# A nanobody interface with an ArsR-type helix-turn-helix protein

The target was an HTH ArsR-type domain-containing protein from Bacillales, and the sequence used may represent one domain of it. Its binding site combined helix, strand and loop surfaces, and the binder was a nanobody of 118 residues.

Target sequence: MELIQTMSEHFKLLGDKSRLTILALLREKELCVCDIVEILQMSQPSISQHLRKLKDAGLVSETRKKQWIYYSLNIGDKPHIQTVLEHIPSLKSKLDELENNKDRCC

Starting nanobody: EVQLVESGGGLVQPGRSLTLSCAASGFKVPWNYVGWYRQAPGKQRELVAAIFGSRIKYADSVKGRFTISRDNAKNSIYLQMNSLRPEDTALYYCARSVTPQYEAPDVWGQGTQVTVSS

Co-folded model of the target and the binder:
């Protein structure tokens, strides 16, 4: 029962295109909010709200590095999330475009 | 059960090469921060190399000499150690953390000894 409840809550979160995309990006490497804003082309408040929902559910962790806060996946013990993300094509090309941008905020 | 099993340690001469292997079970390597750590006698355990997604990190003391790699089909990570020096002598551990931002792995192997001496 508890596992079904937890998995149901996780899948509700994954049912959002923005949150699913964020998780797929974090598969490649840790990112700060402004990186995610630039890739998804959404407002920072909207991205921050999505990240808070993912963090509160335990799907991402945040870490302060210098003056920036970075987000990383926290799904190493969550096979149901791993399986979903395995079906999503890699978004590495979007991250490569970002890394070529010399004006990155972080 | 979550396990990490190291192999490939031994006694080698300075300047030679050695490859360590770490087989993981009970979790999938690509979704975890996995890496190699070492502990020399009388010193604290230190990170040697780690891999997550497309990102690799090396300790400054091993950059250019050591290479970490991953084989997802075998659920394993490897450490290729070239140009070995006596100061590389240590007990080498494979370890896992759920997130790459945490410097405290939660699963450790038993370790494999690497001794570099004439």
């Amino acid at each position: 029962m508890e596992l079904i409840q937890t998995m149901s809550e996780h899948f509700k979160l994954l049912g959002d295109k923005s949150r699913l995309t964020i998780l797929a990006l974090l598969r490649e490497k840790e990112l700060c909010v402004c990186d995610i804003v630039e890739i998804l082309q959404m407002s920072q408040p909207s991205i921050s709200q999505h990240l808070r929902k993912l963090k509160d559910a335990g799907l991402v962790s945040e870490t302060r590095k210098k003056q920036w806060i970075y987000y990383s996946l926290n799904i190493g013990d969550k096979p149901h999330i791993q399986t979903v993300l395995e079906h999503i094509p890699s978004l590495k090309s979007k991250l490569d475009e970002l890394e070529n941008n010399k004006d990155r905020c972080c | 059960e979550v396990q990490l099993v190291e192999s490939g340690g031994g006694l080698v001469q300075p300047g030679r090469s050695l490859t360590l292997s770490c087989a993981a079970s009970g979790f999938k390597v690509p979704w975890n921060y996995v890496g190699w750590y070492r502990q020399a006698p009388g010193k604290q355990r230190e990170l040697v190399a780690a891999i997550f997604g497309s990102r690799i990190k090396y300790a400054d003391s091993v950059k250019g000499r050591f290479t970490i790699s991953r084989d997802n089909a075998k659920n394993s990570i490897y450490l290729q150690m070239n140009s070995l020096r006596p100061e590389d002598t240590a007990l080498y551990y494979c370890a896992r953390s759920v997130t790459p931002q945490y410097e405290a792995p939660d699963v450790w192997g038993q370790g494999t000894q690497v001794t570099v001496s004439s």

Residues were numbered sequentially along each chain, without an antibody numbering scheme. On the target, the site comprised Leu26, Arg27, Glu28, Gln82, Leu85, Glu86 and Lys92 in helices, Thr63, Lys65, Ser72 and Leu73 in strands, and Lys29, Glu30, Ile75 and Gly76 in loops.

Each variant carried one change in a binding loop (CDR1, CDR2 or CDR3) of the running best, the most favorable design up to that point. All structures, and all gains, losses and neutral effects, were computed rather than measured.

## The CDR2 edge and neighboring loops

The variant with leucine in place of Phe52, in CDR2, was predicted to associate with the target less readily than the running best, then the starting nanobody. Phe52 had rested against target Leu73, whereas the variant could not be placed reliably. Leucine is also hydrophobic, so the size or flat shape of the ring probably mattered. Phenylalanine was retained.

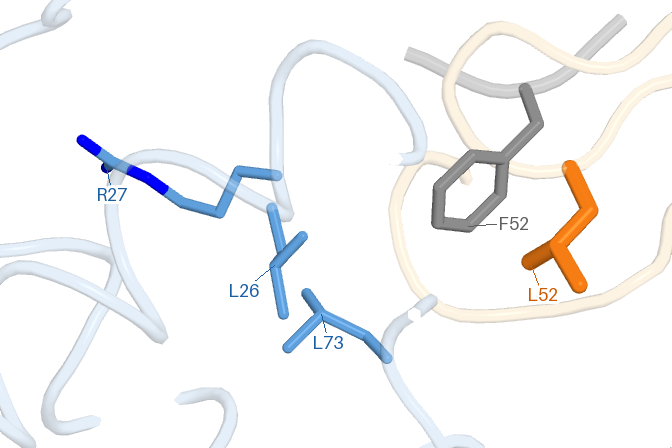
Leucine in place of Phe52 near target Leu26, Arg27 and Leu73, with the old side chain in gray, the new one in orange and target residues in blue. The close-ups each come from a single predicted structure, whose polar contacts are dashed; the description keeps to bonds found in a majority of the models.

With the running best as the baseline, alanine in place of Pro100, in CDR3, greatly raised predicted affinity. Proline had packed against target Ser72, which alanine only grazed, so added contact did not explain the gain. Removing the proline ring may have relieved crowding or freed the backbone. Ala100 was carried forward.

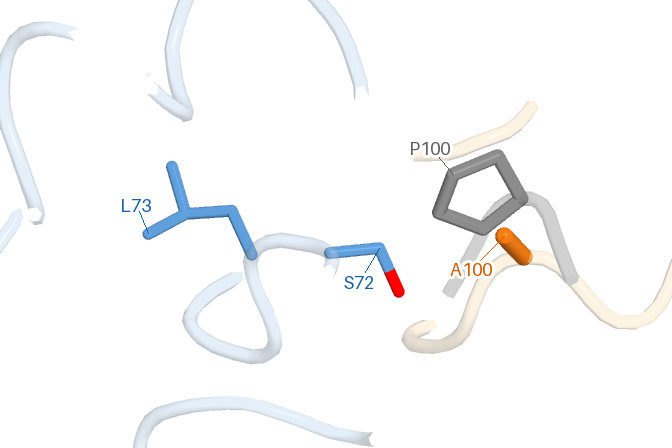
Alanine in place of Pro100, with target Ser72 and Leu73.

Per the model, binding with aspartate in place of Gly53, in CDR2, moved sharply downward from the running best. Glycine had lightly touched target Arg27 and Glu28, and the variant gave no dependable binding geometry. There may have been little room for a side chain, and Glu28 could also have repelled the added negative charge. Glycine stayed.

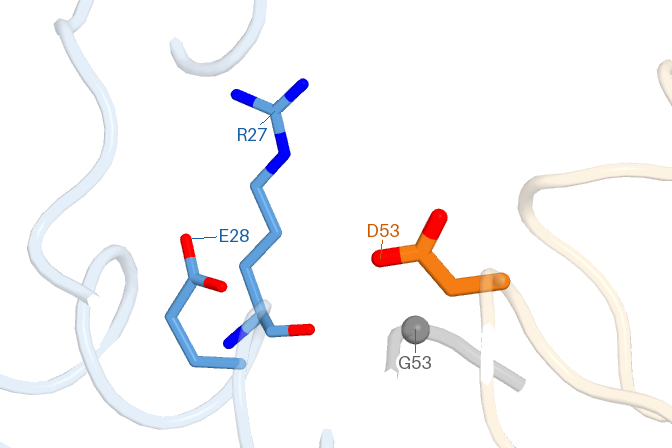
Aspartate in place of Gly53, with target Arg27 and Glu28.

The variant with arginine in place of Pro30, in CDR1, was predicted to associate more readily than the running best. Proline had made no persistent target contact. Arginine brushed target Arg27, and binder Ser54 gained a hydrogen bond to target Glu28. Since two arginines offer no charge attraction, the benefit may have come from better seating of the loops. Arg30 joined Ala100 in the running best.

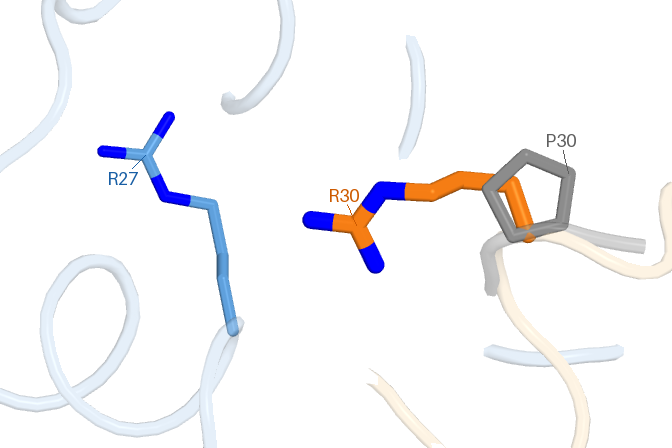
Arginine in place of Pro30, with target Arg27.

Against the running best, asparagine in place of Ala104, in CDR3, kept predicted affinity at about baseline. Neither residue engaged the target steadily, which suggested that the added amide had no partner there. The change was not adopted.

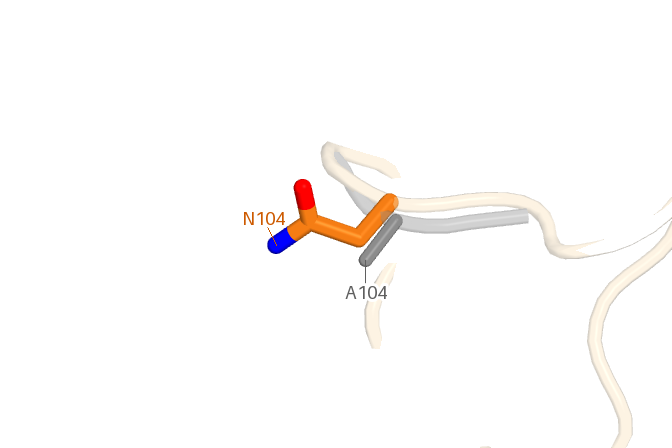
Asparagine in place of Ala104, with no target residue close enough to be drawn.

Modelled binding with serine in place of Arg55, in CDR2, moved neither clearly up nor down from the running best. Arginine had packed against target Lys29 and formed a salt bridge with Glu30, but also lay near the positive Lys65. Serine only skimmed target Glu28 and Lys29. Losing an attraction and a repulsion together may have left little net effect, and Arg55 was kept.

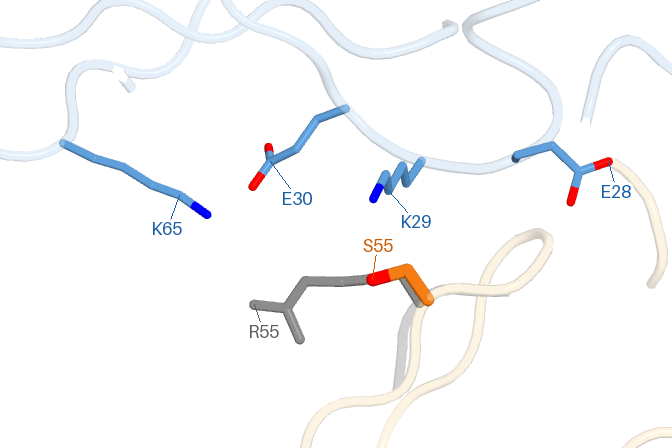
Serine in place of Arg55, with target Glu28, Lys29, Glu30 and Lys65.

## The CDR1 contact patch and its flanks

The variant with isoleucine in place of Trp31, in CDR1, was predicted to associate far less readily than the running best. Tryptophan had packed against target Arg27, Leu73, Ile75, Gln82, Leu85 and Glu86, and had hydrogen-bonded to Glu86. The variant had no reliable pose, probably because a smaller, branched hydrocarbon could neither cover this patch nor donate the bond. Trp31 remained.

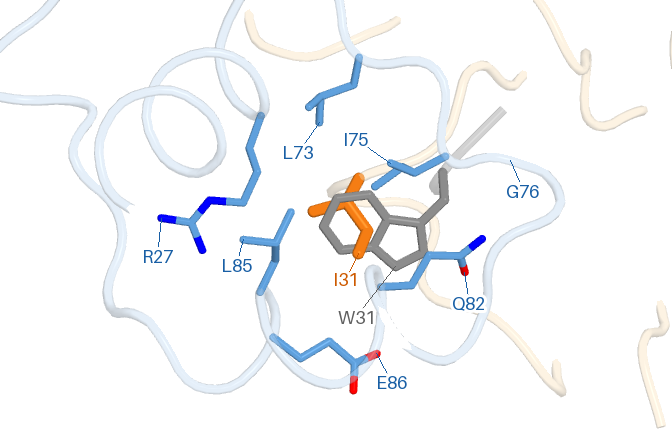
Isoleucine in place of Trp31, with target Arg27, Leu73, Ile75, Gly76, Gln82, Leu85 and Glu86.

With the running best as the baseline, tyrosine in place of Ala100 greatly lowered predicted affinity. Where alanine had just reached target Ser72, tyrosine packed against both Ser72 and Glu30, but binder Tyr33 lost its packing against target Leu73. The bulky CDR3 ring may have gained local contact at the expense of the wider fit, and alanine was retained.

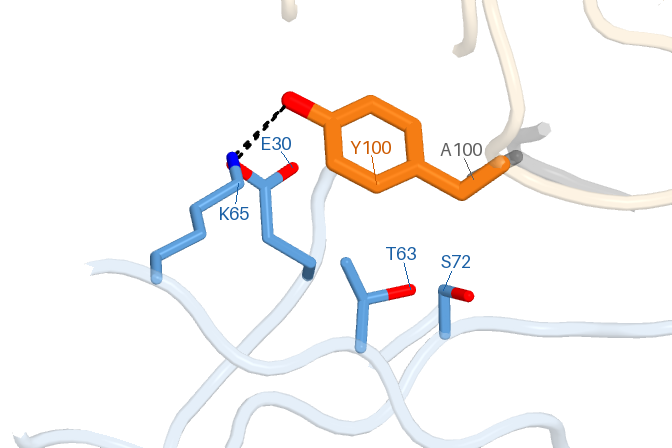
Tyrosine in place of Ala100, with target Glu30, Thr63, Lys65 and Ser72.

Per the model, binding with phenylalanine in place of Tyr33, in CDR1, fell far below that of the running best. Tyrosine had packed against target Leu73 and hydrogen-bonded to its backbone, while the variant could not be positioned with confidence. Because the two side chains differ only by a hydroxyl group, that hydrogen bond was the likely requirement. Tyr33 stayed.

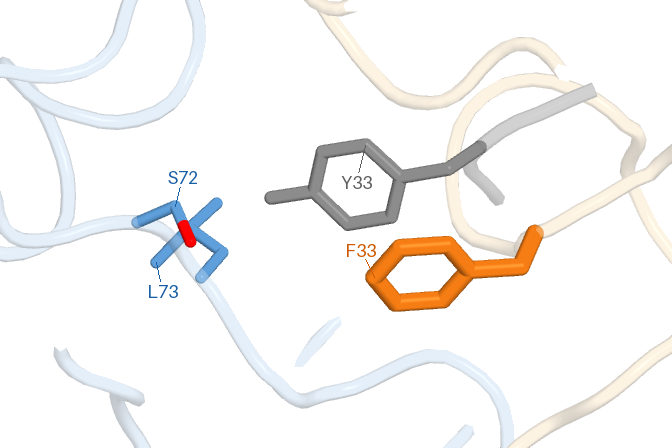
Phenylalanine in place of Tyr33, with target Ser72 and Leu73.

The variant with arginine in place of Gly53 was predicted to associate much less readily than the running best. Where glycine had grazed target Arg27 and Glu28, arginine hydrogen-bonded to the Arg27 backbone, and binder Arg30 took over from Lys28 in the salt bridge to target Glu86. However, binder Ser54 lost its backbone-to-backbone bond with target Glu28, and binder Tyr33 no longer packed against target Leu73. With both charges disfavored at position 53, space or backbone shape seemed the common cause, and glycine was kept.

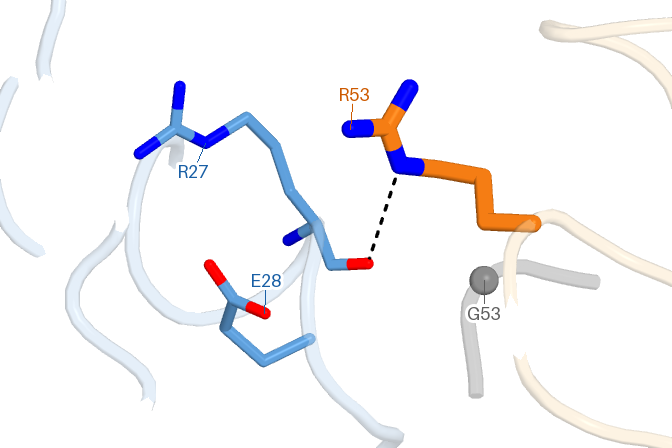
Arginine in place of Gly53, with target Arg27 and Glu28.

Relative to the running best, arginine in place of Asn32, in CDR1, strongly lowered computed affinity. Asparagine had lain against target Gly76 and hydrogen-bonded to its backbone, and no trustworthy pose emerged with arginine. A short, neutral amide presumably suited this close approach better than a long, charged chain. The change was dropped.

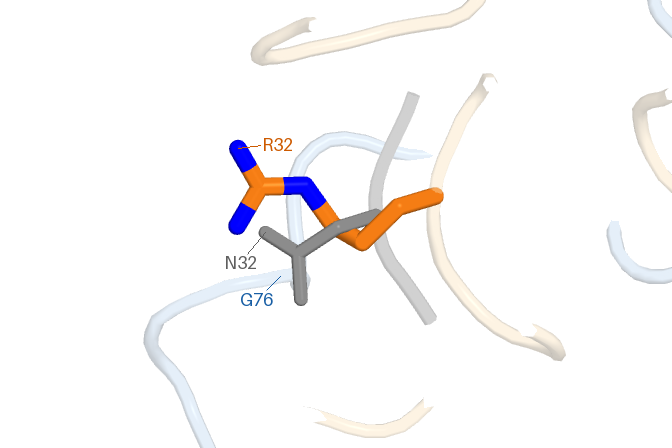
Arginine in place of Asn32, with target Gly76.

Modelled binding with histidine in place of Trp31 moved steeply downward from the running best. Tryptophan had spanned the target surface from Leu73 and Ile75 to the helix bearing Glu86, whereas the variant's placement was uncertain. Histidine is aromatic and can donate a hydrogen bond, so this result, together with that for isoleucine, suggested a need for the broad indole surface. Tryptophan was retained.

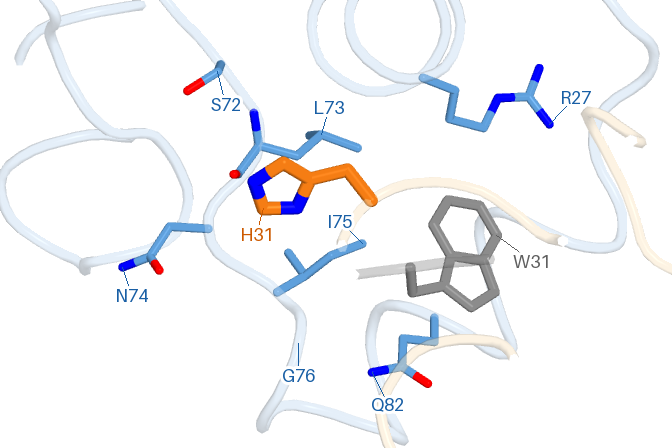
Histidine in place of Trp31, with target Arg27, Ser72, Leu73, Asn74, Ile75, Gly76 and Gln82.

## CDR3 beside target residues 74 to 77

The variant with histidine in place of Thr99 was predicted to associate far less readily than the running best. Threonine had packed against target Asn74, which histidine scarcely met. Binder Tyr33 and Phe52 both lost their packing against target Leu73, and Tyr33 also lost its hydrogen bond there. The larger ring appeared to disturb contacts well beyond its own loop, and Thr99 stayed.

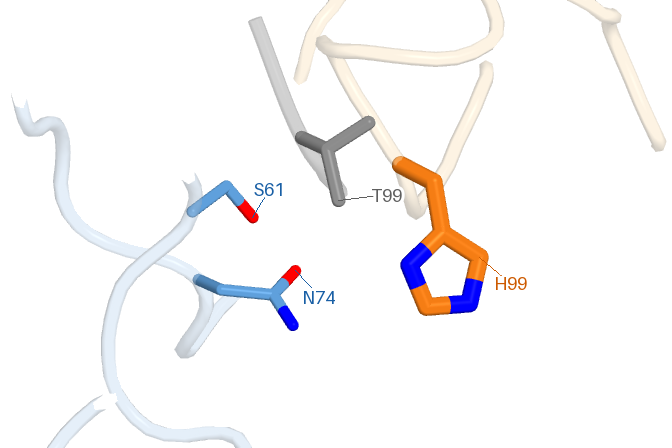
Histidine in place of Thr99, with target Ser61 and Asn74.

With the running best as the baseline, lysine in place of Val98 raised predicted affinity. Valine had packed against target Gly76 and Asp77, yet lysine held no steady contact, even with the acidic Asp77. Binder Ser54 gained packing and a backbone hydrogen bond with target Glu28, while binder Tyr33 lost its packing against target Leu73 and binder Lys57 came near the like-charged target Lys65. These mixed shifts did not clearly explain the gain, although a closer fit of CDR2 may have contributed. Lys98 was carried forward with Arg30 and Ala100.

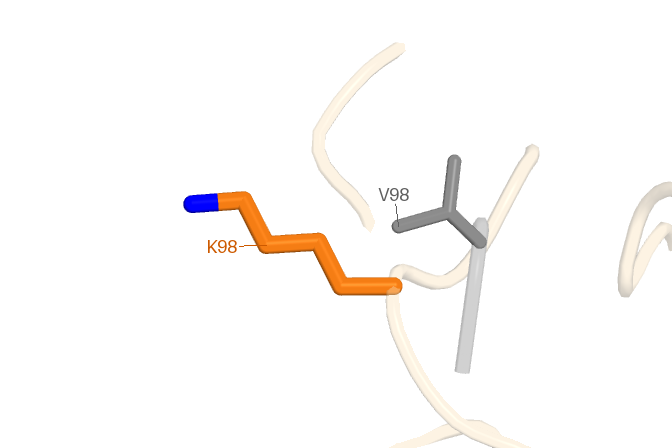
Lysine in place of Val98, with the earlier binder laid onto the variant's pose and no target residue close enough to be drawn.

## Around target Leu73 and Glu86

Per the model, binding with tryptophan in place of Phe52 moved far downward relative to the running best. Phenylalanine had packed against target Leu73, whereas tryptophan only brushed Glu28. Binder Ser54 lost its packing and a backbone hydrogen bond with target Glu28, and binder Arg55 lost its backbone-to-backbone bond to the same residue. As the smaller leucine had also fared worse, the space seemed matched to a phenyl ring, and Phe52 remained.

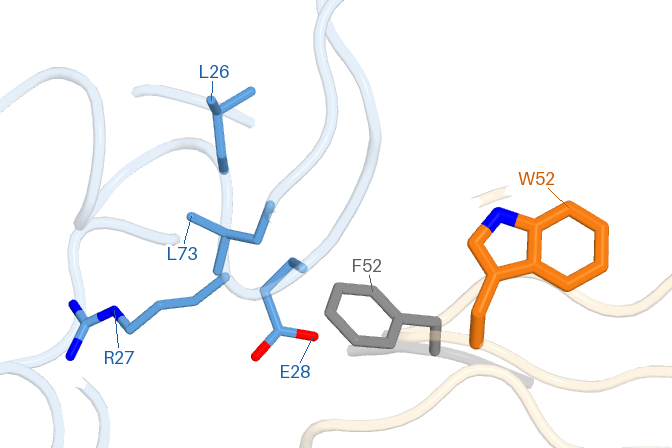
Tryptophan in place of Phe52, with target Leu26, Arg27, Glu28 and Leu73.

The variant with lysine in place of Ala100 was predicted to associate much less readily than the running best. Alanine had made glancing contact with target Glu30 and Ser72. Although lysine could in principle pair with that glutamate, the variant yielded no reliable pose. Proline, tyrosine and lysine had now all trailed alanine, which implied a preference for a small residue, and Ala100 was kept.

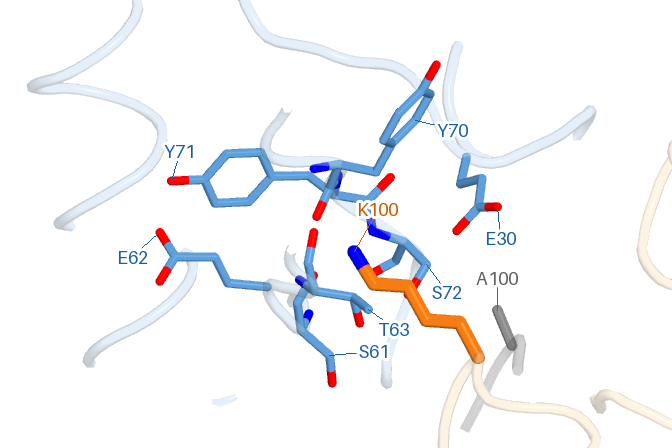
Lysine in place of Ala100, laid onto the earlier design's pose, with target residues including Glu30, Thr63, Tyr70 and Ser72.

Compared with the running best, threonine in place of Lys28, in CDR1, left predicted affinity near baseline. Lysine had formed a salt bridge with target Glu86, while threonine only grazed Gln82. Binder Ser54 also lost its packing against target Glu28, and binder Gln101 its hydrogen bond to target Glu30. These losses did not account for the neutral result, though surface salt bridges often add little because water competes for both charges. Lys28 was retained.

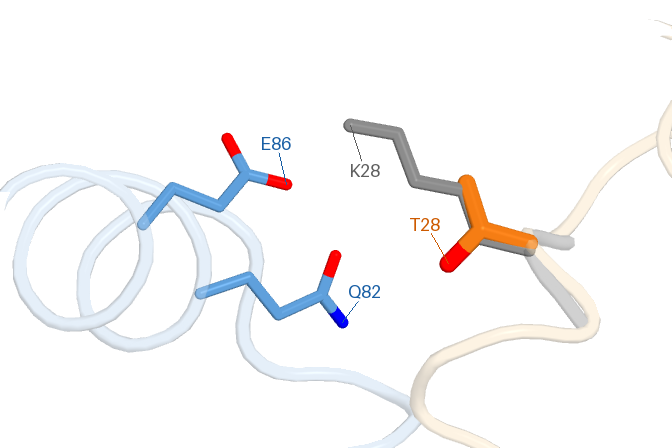
Threonine in place of Lys28, with target Gln82 and Glu86.

Computed binding with arginine in place of Tyr33 dropped far below that of the running best. Tyrosine had hydrogen-bonded to the backbone of target Leu73, but arginine found no stable partner and the nanobody shifted. Binder Arg30 lost its hydrogen bond to the target Arg27 backbone, and binder Trp31 and Phe52 lost their packing against target Glu86 and Leu73, respectively. A flexible, charged donor apparently could not replace a hydroxyl held on a rigid ring. The change was set aside.

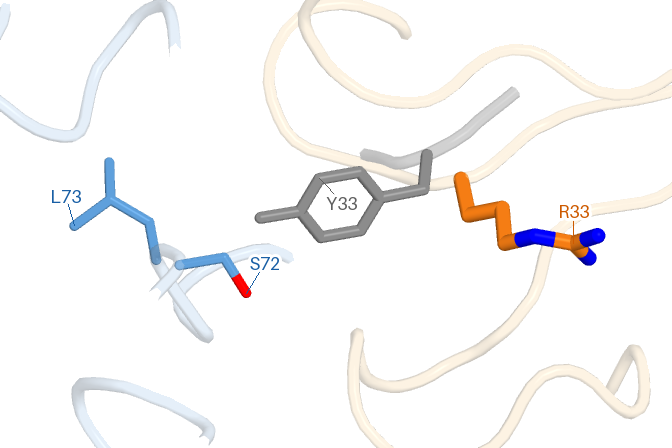
Arginine in place of Tyr33, with target Ser72 and Leu73.

The variant with phenylalanine in place of Tyr33, now made alongside Lys98, was predicted to associate far less readily than the running best. In this background tyrosine had kept its hydrogen bond to the target Leu73 backbone without the earlier packing. Removing the hydroxyl again left the pose uncertain, which strengthened the inference that this bond helped position the nanobody. Tyr33 was kept.

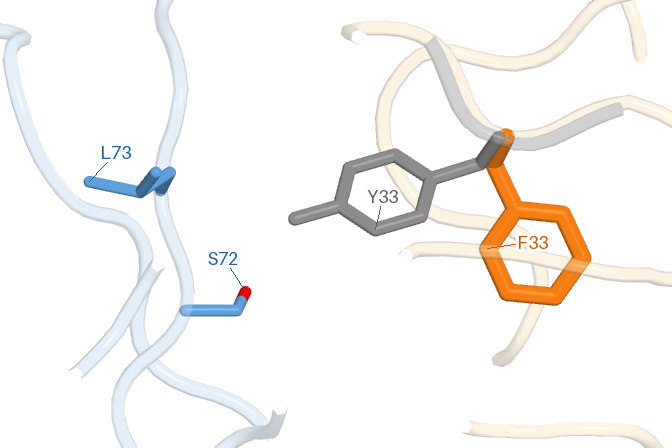
Phenylalanine in place of Tyr33 in the Lys98 background, with target Ser72 and Leu73.

## The interface as a whole

The best design overall carried arginine in place of Pro30, lysine in place of Val98 and alanine in place of Pro100. It was predicted to bind far better than the starting nanobody, and its interface was modelled with confidence.

Final nanobody: EVQLVESGGGLVQPGRSLTLSCAASGFKVRWNYVGWYRQAPGKQRELVAAIFGSRIKYADSVKGRFTISRDNAKNSIYLQMNSLRPEDTALYYCARSKTAQYEAPDVWGQGTQVTVSS

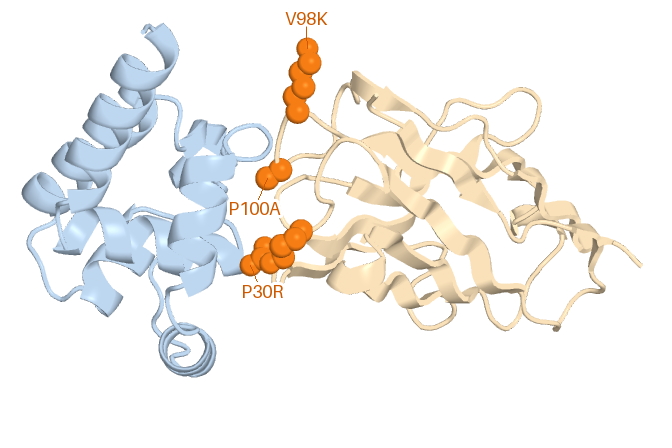
The whole final complex, with the target in pale blue, the binder in pale orange and the side chains that differ from the start as orange spheres.

The predictions favored a binder that combined closely fitted aromatic rings with hydrogen bonds to the target backbone. In CDR1, this meant a broad tryptophan at 31 across the patch containing target Leu73, Ile75 and Leu85, a short asparagine at 32 against target Gly76, and a tyrosine at 33 whose hydroxyl could reach the target Leu73 backbone. Arginine was preferred to proline at 30 and, in the final model, bonded to the backbone of target Arg27. In CDR2, the predictions favored phenylalanine at 52 against target Leu73 and glycine at 53, with the backbone of residues 54 and 55 paired to target Glu28. In CDR3, they favored a small alanine at 100, threonine over histidine at 99, and lysine over valine at 98, the last apparently for indirect reasons.

Binder positions 28, 55 and 104 each tolerated the one change tried, so individual salt bridges appeared to matter less than fit. The predictions disfavored shrinking Trp31, resizing Phe52, replacing Tyr33 even with phenylalanine, and adding bulk at 32, 53, 99 or 100, even where the larger side chain made a new contact of its own.